# Edits to a minibinder against Legionella Lpg0260

The target is an Lpg0260 family Dot/Icm T4SS effector from Legionella.

Target sequence: MFGFFNDYKQYITLRNFAVVYNGLTGLAVLYSLWNNPEADPSEYVIDISIHALTAITLMCKQAPESVKAVAMALNTYRGFDALFKAITSLPSTIPGIANAVDALNHRFNFKELEKLGNEEEVEPRSAVQHTM

Starting binder sequence: GLSVQERLIALAVQKILENSGDPGRAEDYVAAAYRQVAAAATSPEDKKLLELYRLSADLVDEIFDVIEGGGEDLEEKLAVIADLRAQIEALLRQ

Backbone model:
């Protein structure tokens, strides 16, 4: 009984943290774009979109499965890209650390989105195999 | 054409989107993409990069297991992290 309550409490807390983190990150990128009129806006818009979509999807328990999948795919794309950049950078340099941190952030988003996708399943995957 | 990194990313994204009705299994689709790309890799350089990816992805996952675990099995998890770091460092020195 207590284990179940702790699991739900921790689960909700991490999702709420992810919502706030991605929302604030999206706003920070928007603020940076706003204050850098000479910057190429395309990367800023991509970053804002991924963080906003992730935050909105995690806020909305009833988000369509396809929206969850798109959010997961985008975080997979940017997470893998960051991970490969971290591997090919000098890891002890500021760019290497920044890429590693970015990979961790997108992996965190992926894991929270995956938990959301599994949260409402009544049956384990192995049990569901018999009904498919 | 595409580098091994680009192939892995594209295939992983493709498998997640093709299975958009079951996002809770996205990790399985990513693993399937990795296995498919790894099975096709022939050059030593591609094999090394795929192994670096696998070790690095495992390291990231173990770090998050520590963060989420609330202190359970901490010594064991930190030992796994140290071992993964050592393997990555050894592979980079090749």
């Amino acid at each position: 009984m207590f284990g179940f309550f702790n699991d739900y409490k921790q689960y909700i807390t991490l999702r709420n943290f992810a919502v706030v983190y991605n929302g604030l990150t999206g706003l920070a990128v928007l603020y940076s774009l706003w204050n850098n009129p000479e910057a190429d806006p395309s990367e800023y818009v991509i970053d804002i979109s991924i963080h906003a979509l992730t935050a909105i999807t995690l806020m909305c328990k009833q988000a369509p499965e396809s929206v969850k999948a798109v959010a997961m795919a985008l975080n997979t794309y940017r997470g893998f890209d960051a991970l490969f950049k971290a591997i090919t950078s000098l890891p002890s340099t500021i760019p290497g650390i920044a890429n590693a941190v970015d990979a961790l952030n997108h992996r965190f988003n992926f894991k929270e989105l995956e938990k959301l996708g599994n949260e409402e399943e009544v049956e384990p995957r192995s049990a569901v195999q018999h009904t498919m | 054409g595409l580098s091994v990194q680009e192939r892995l990313i594209a295939l992983a994204v493709q498998k997640i989107l093709e299975n958009s009705g079951d996002p809770g299994r996205a990790e399985d689709y990513v693993a399937a993409a990795y296995r498919q790309v790894a099975a096709a890799a022939t050059s030593p350089e591609d094999k090394k990069l795929l192994e670096l990816y696998r070790l690095s992805a495992d390291l990231v996952d173990e770090i998050f297991d520590v963060i989420e675990g609330g202190g359970e099995d901490l010594e064991e998890k930190l030992a796994v992290i140290a071992d993964l770091r050592a393997q990555i460092e050894a592979l980079l020195r090749q």

All structures here are generated by a model, and all effects on binding are predicted from them rather than measured.

## 1. E27D

Is the E27D candidate expected to bind more poorly than the starting binder, the first reference?

Prediction: No, it binds far more strongly. On binder helix 2, both glutamate and aspartate form a salt bridge with target R107, rest against F110 and make a backbone hydrogen bond to E114, whose like charge lies close. These unchanged contacts do not explain the gain, though the shorter side chain may hold its charge in a better place. The E27D candidate becomes the reference.

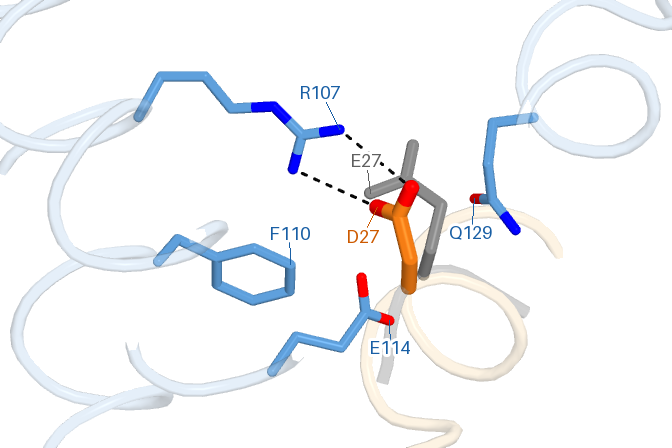
E27D, with the old side chain gray, the new one orange, and target R107, F110, E114 and Q129 blue. Only one of the repeated predictions is pictured each time, with dashes for its possible hydrogen bonds; the discussion ignores those that don't recur across predictions.

## 2. A26F

Is A26F likely to be a help, a hindrance or neither for binding?

Prediction: A large hindrance. A26, on binder helix 2, nestles against target M72 and F110. With phenylalanine the binder cannot be placed reliably, which suggests that the space is too tight for a ring. The reference stands.

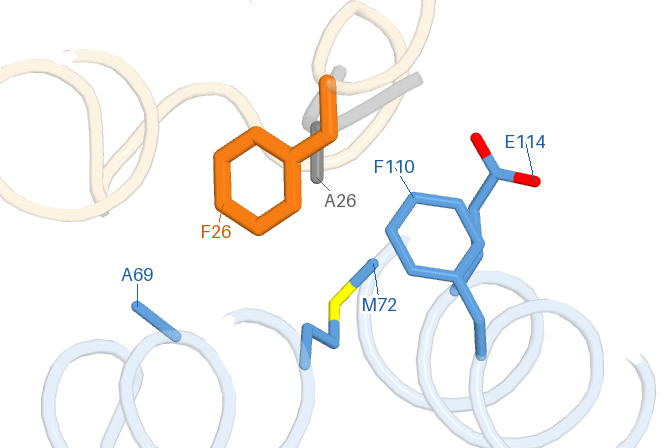
A26F beside target A69, M72, F110 and E114.

## 3. S20G

In which direction does S20G shift predicted affinity?

Prediction: Sharply downward. S20 lies in a binder loop and touches target S66, while the glycine candidate has no dependable bound structure. Removing the side chain may both cost that contact and loosen the loop. Serine stays.

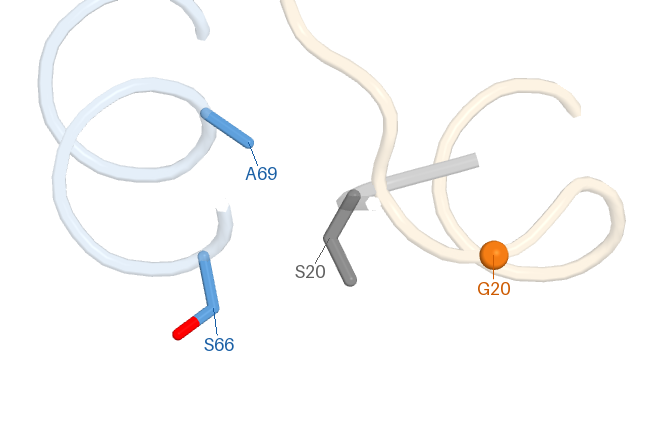
S20G laid onto the reference pose, near target S66 and A69.

## 4. I16M

Is I16M bad news for modelled binding?

Prediction: Yes, binding suffers greatly. I16, on binder helix 1, lies against target A69, A73 and T76. Methionine leaves the binding arrangement uncertain. A compact, branched side chain probably suits this patch of small residues better than a long, flexible one. The edit is dropped.

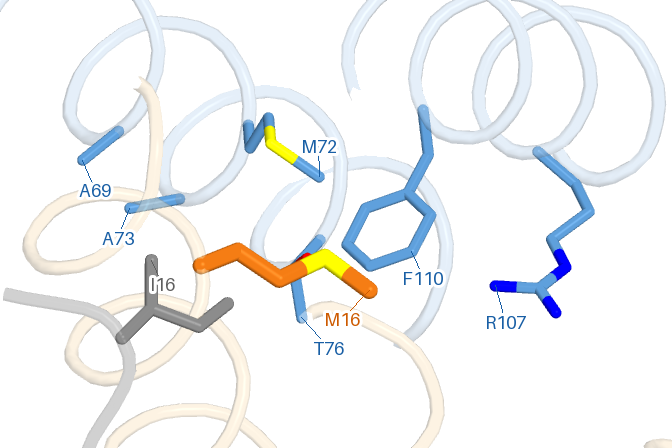
I16M superimposed on the reference pose, with target residues including A69, M72, A73 and T76.

## 5. S56V

Would the S56V candidate be expected to bind more weakly than the reference?

Prediction: Yes, far more weakly. S56, on binder helix 3, meets target L83 and I87. Although these neighbours are hydrophobic, valine yields no trustworthy complex, perhaps because its branched side chain crowds a close fit. The reference is unchanged.

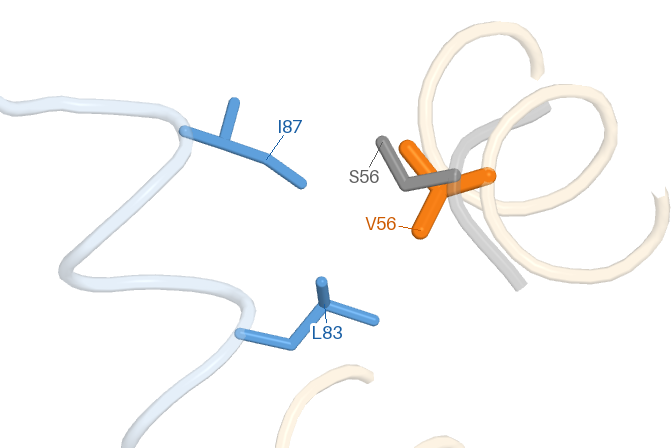
S56V laid onto the reference pose, beside target L83 and I87.

## 6. G24T

What is the likely verdict on G24T: help, hindrance or neither?

Prediction: A severe hindrance. G24, in the binder loop before helix 2, makes a backbone hydrogen bond to target N118. The threonine model is too uncertain to supply contacts. Branching right next to the backbone may be incompatible with the shape of this loop. Glycine is retained.

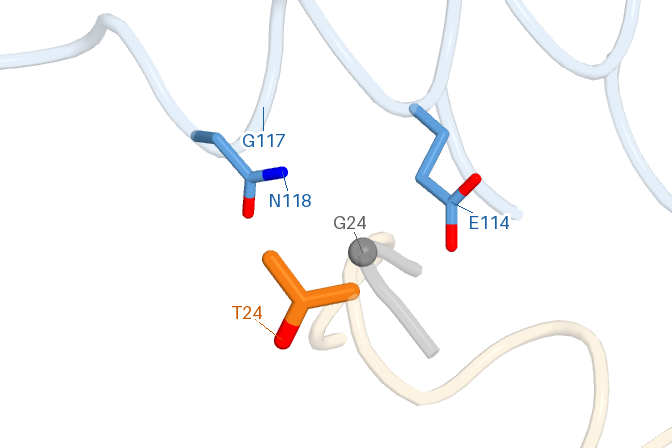
G24T near target E114, G117 and N118.

## 7. E62M

Which way does E62M move computed affinity?

Prediction: Steeply downward. E62, on binder helix 3, has no persistent contact with the target, yet methionine leaves the binder without a reliable placement. The contacts do not explain this, and an effect on the binder's own fold or charge is only a possibility. The edit is set aside.

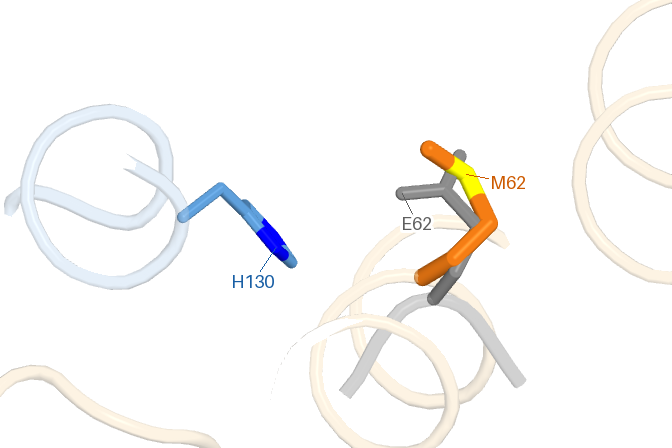
E62M superimposed on the reference pose, with target H130.

## 8. R54W

Does R54W spell trouble for predicted binding?

Prediction: Yes, binding suffers. Neither arginine nor tryptophan at this position on binder helix 3 engages the target consistently, so the interface offers no direct explanation. Trading a charge for a bulky ring might disturb the binder itself. Arginine stays.

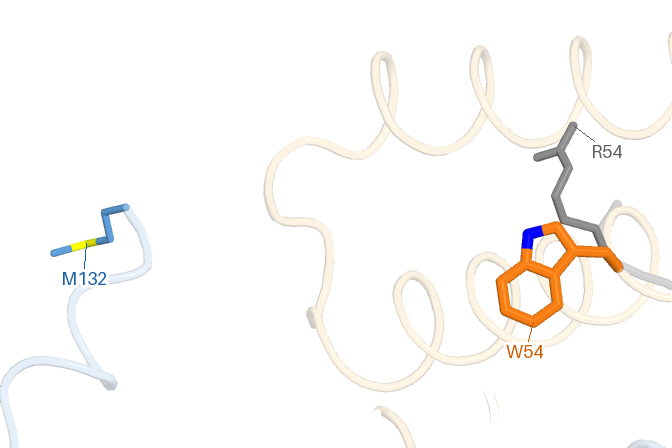
R54W shown with target M132.

## 9. A12S

Is it true that the A12S candidate is modelled to bind less well than the reference?

Prediction: Yes, it binds less well. On binder helix 1, alanine and serine both only graze target T76 and F80, but with serine, binder I9 loses its contact with target D81. A hydroxyl may be unwelcome beside the aromatic ring and may nudge the helix. The reference stands.

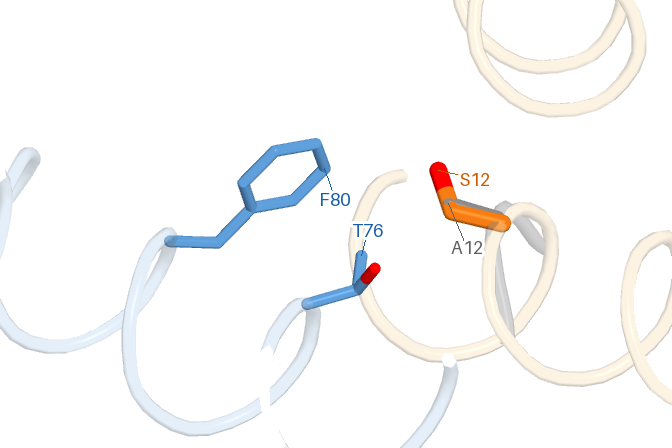
A12S next to target T76 and F80.

## 10. F64L

Is F64L expected to help binding, hinder it or do neither?

Prediction: It helps. F64, on binder helix 3, contacts target L104, R107, F108 and K111. Leucine gives up K111 and keeps the others, and binder I63 now reaches target L104. The smaller hydrophobic side chain plausibly lets the helix settle more snugly. F64L joins E27D in the reference.

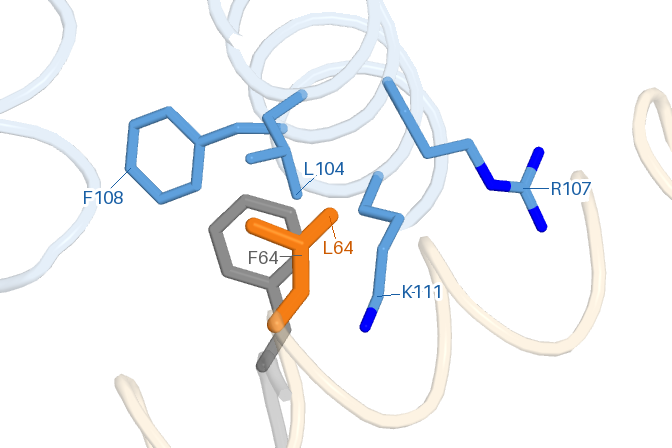
F64L among target L104, R107, F108 and K111.

## 11. L8S

In which direction does L8S shift expected affinity?

Prediction: Downward. L8, on binder helix 1, leans on target F80, whereas serine touches F84 instead. A small polar group is probably a poor substitute for leucine in covering this aromatic surface. Leucine is kept.

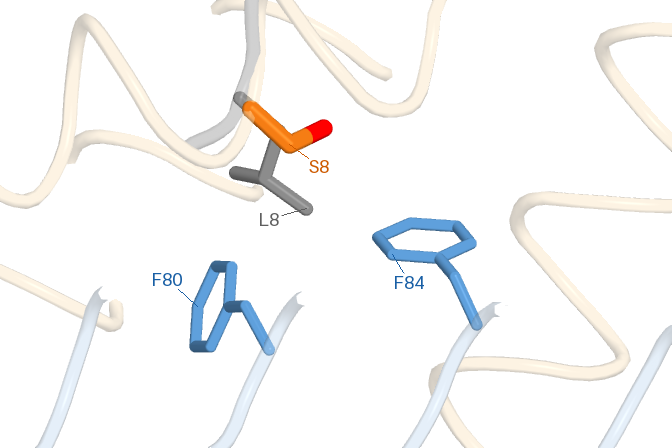
L8S beside target F80 and F84.

## 12. A26S

Is A26S bad news for computed binding?

Prediction: No, binding stays about the same. Serine on binder helix 2 keeps alanine's contacts with target M72 and F110. Taken with A26F, this suggests that size matters more than polarity here. The edit is not carried forward.

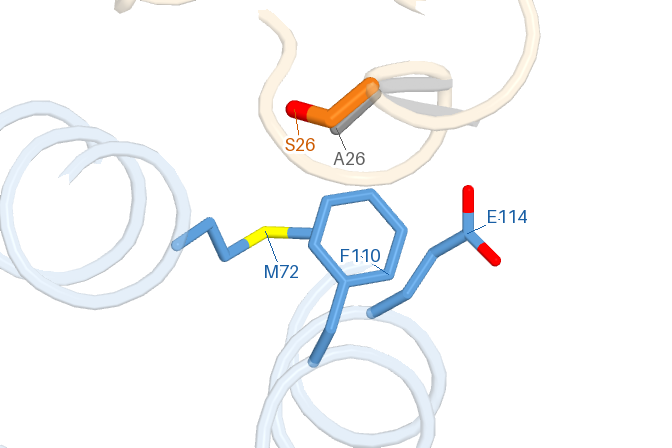
A26S with target M72, F110 and E114.

## 13. Y53F

For predicted binding, does Y53F count as a help, a hindrance or neither?

Prediction: A help. In the reference, Y53 on binder helix 3 hydrogen-bonds to the backbone of target F80 and sits against F80 and F84. Phenylalanine loses the bond, keeps the ring contacts and adds target L83 and I87. Without the hydroxyl, the ring may be freer to fit this hydrophobic patch, a benefit that seems to outweigh the lost bond. The reference becomes E27D/Y53F/F64L.

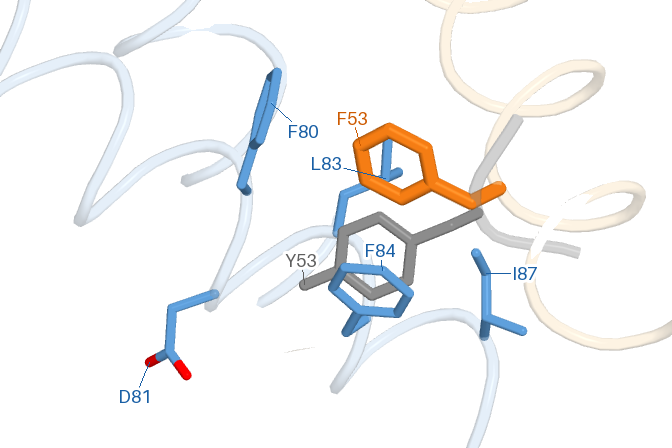
Y53F among target F80, D81, L83, F84 and I87.

## 14. L49M

Which way does modelled affinity move with L49M?

Prediction: Neither way to any clear degree. Leucine and methionine on binder helix 3 both touch target F84. Elsewhere, binder I9 gains a contact with target F84 while binder F53 loses its contact with target I87, and these changes may offset each other. The reference keeps leucine.

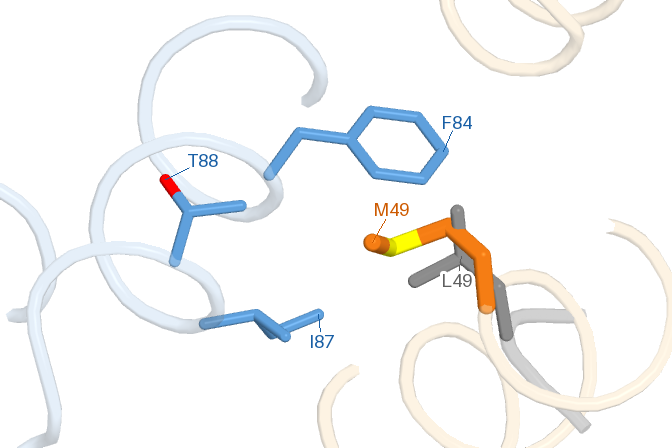
L49M near target F84, I87 and T88.

## 15. Q5V

Is the Q5V candidate predicted to bind more poorly than the reference?

Prediction: No, binding is comparable. Glutamine and valine, near the start of binder helix 1, each rest against target F84. That contact apparently does not depend on the amide, and a more hydrophobic side chain adds little. Glutamine stays.

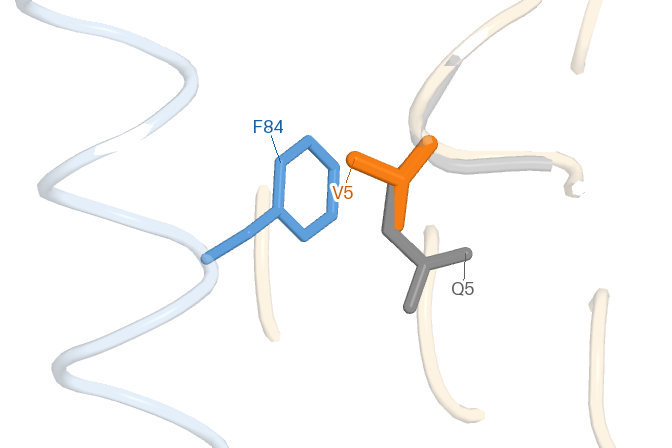
Q5V beside target F84.

## 16. G24N

Does G24N spell trouble for expected binding?

Prediction: No, it is roughly neutral. In place of glycine's backbone hydrogen bond to target N118, asparagine in this binder loop bonds to both K68 and N118. Meanwhile, binder I16 loses contact with target M72, binder V30 with target F110, and binder D27 loses its backbone hydrogen bond to target E114. Gains and losses may cancel. Asparagine adopts glycine-like backbone shapes more readily than threonine, which could explain the contrast with G24T. The reference is unchanged.

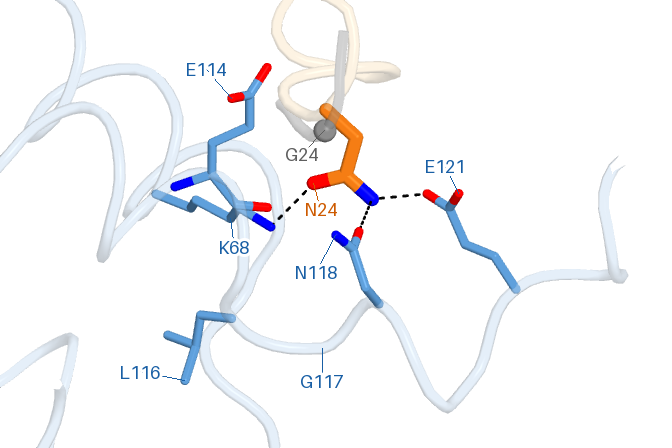
G24N with target residues including K68, E114 and N118.

## The best design and what the target favors

The best design is E27D/Y53F/F64L. It is predicted to bind far better than the start, and its interface is modelled with confidence.

Final sequence: GLSVQERLIALAVQKILENSGDPGRADDYVAAAYRQVAAAATSPEDKKLLELFRLSADLVDEILDVIEGGGEDLEEKLAVIADLRAQIEALLRQ

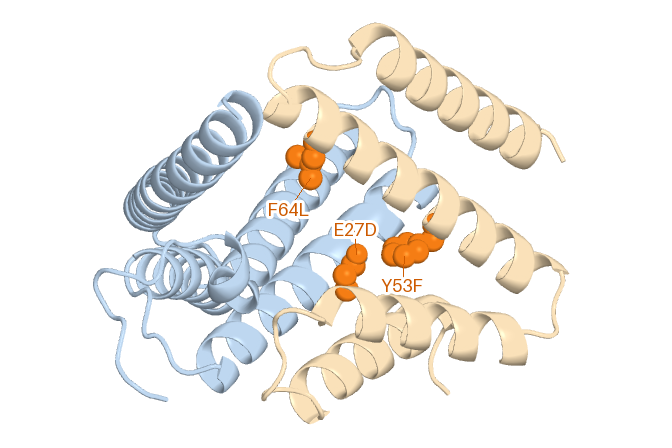
The whole final complex, with the target pale blue, the binder pale orange and the side chains changed by E27D/Y53F/F64L as orange spheres.

The predictions favor hydrophobic cover for target F80, L83, F84 and I87, supplied by binder L8, I9, V30, L49, L52 and F53. Phenylalanine is preferred to tyrosine at binder position 53. Against target L104 and F108, leucine is preferred to phenylalanine at position 64. Binder V13, I16 and L17 cover the target helix from A69 to Y77, where isoleucine at position 16 fares far better than methionine.

In the model, binder D27 and D61 form salt bridges with target R107, and binder E68 with target K115. Of these binder positions only 27 is varied, and there aspartate is strongly favored over glutamate.

Where the chains come close, the predictions favor small binder residues: alanine at 12, serine at 20 and 56, and alanine or serine at 26. Position 24 accepts glycine or asparagine, and Q5V and L49M are tolerated. The predictions argue against a ring at 26, threonine at 24, valine at 56, glycine at 20 and serine at 8 or 12. They also favor keeping the charged binder residues R54 and E62 over the hydrophobic replacements tried, even though neither holds a steady contact with the target.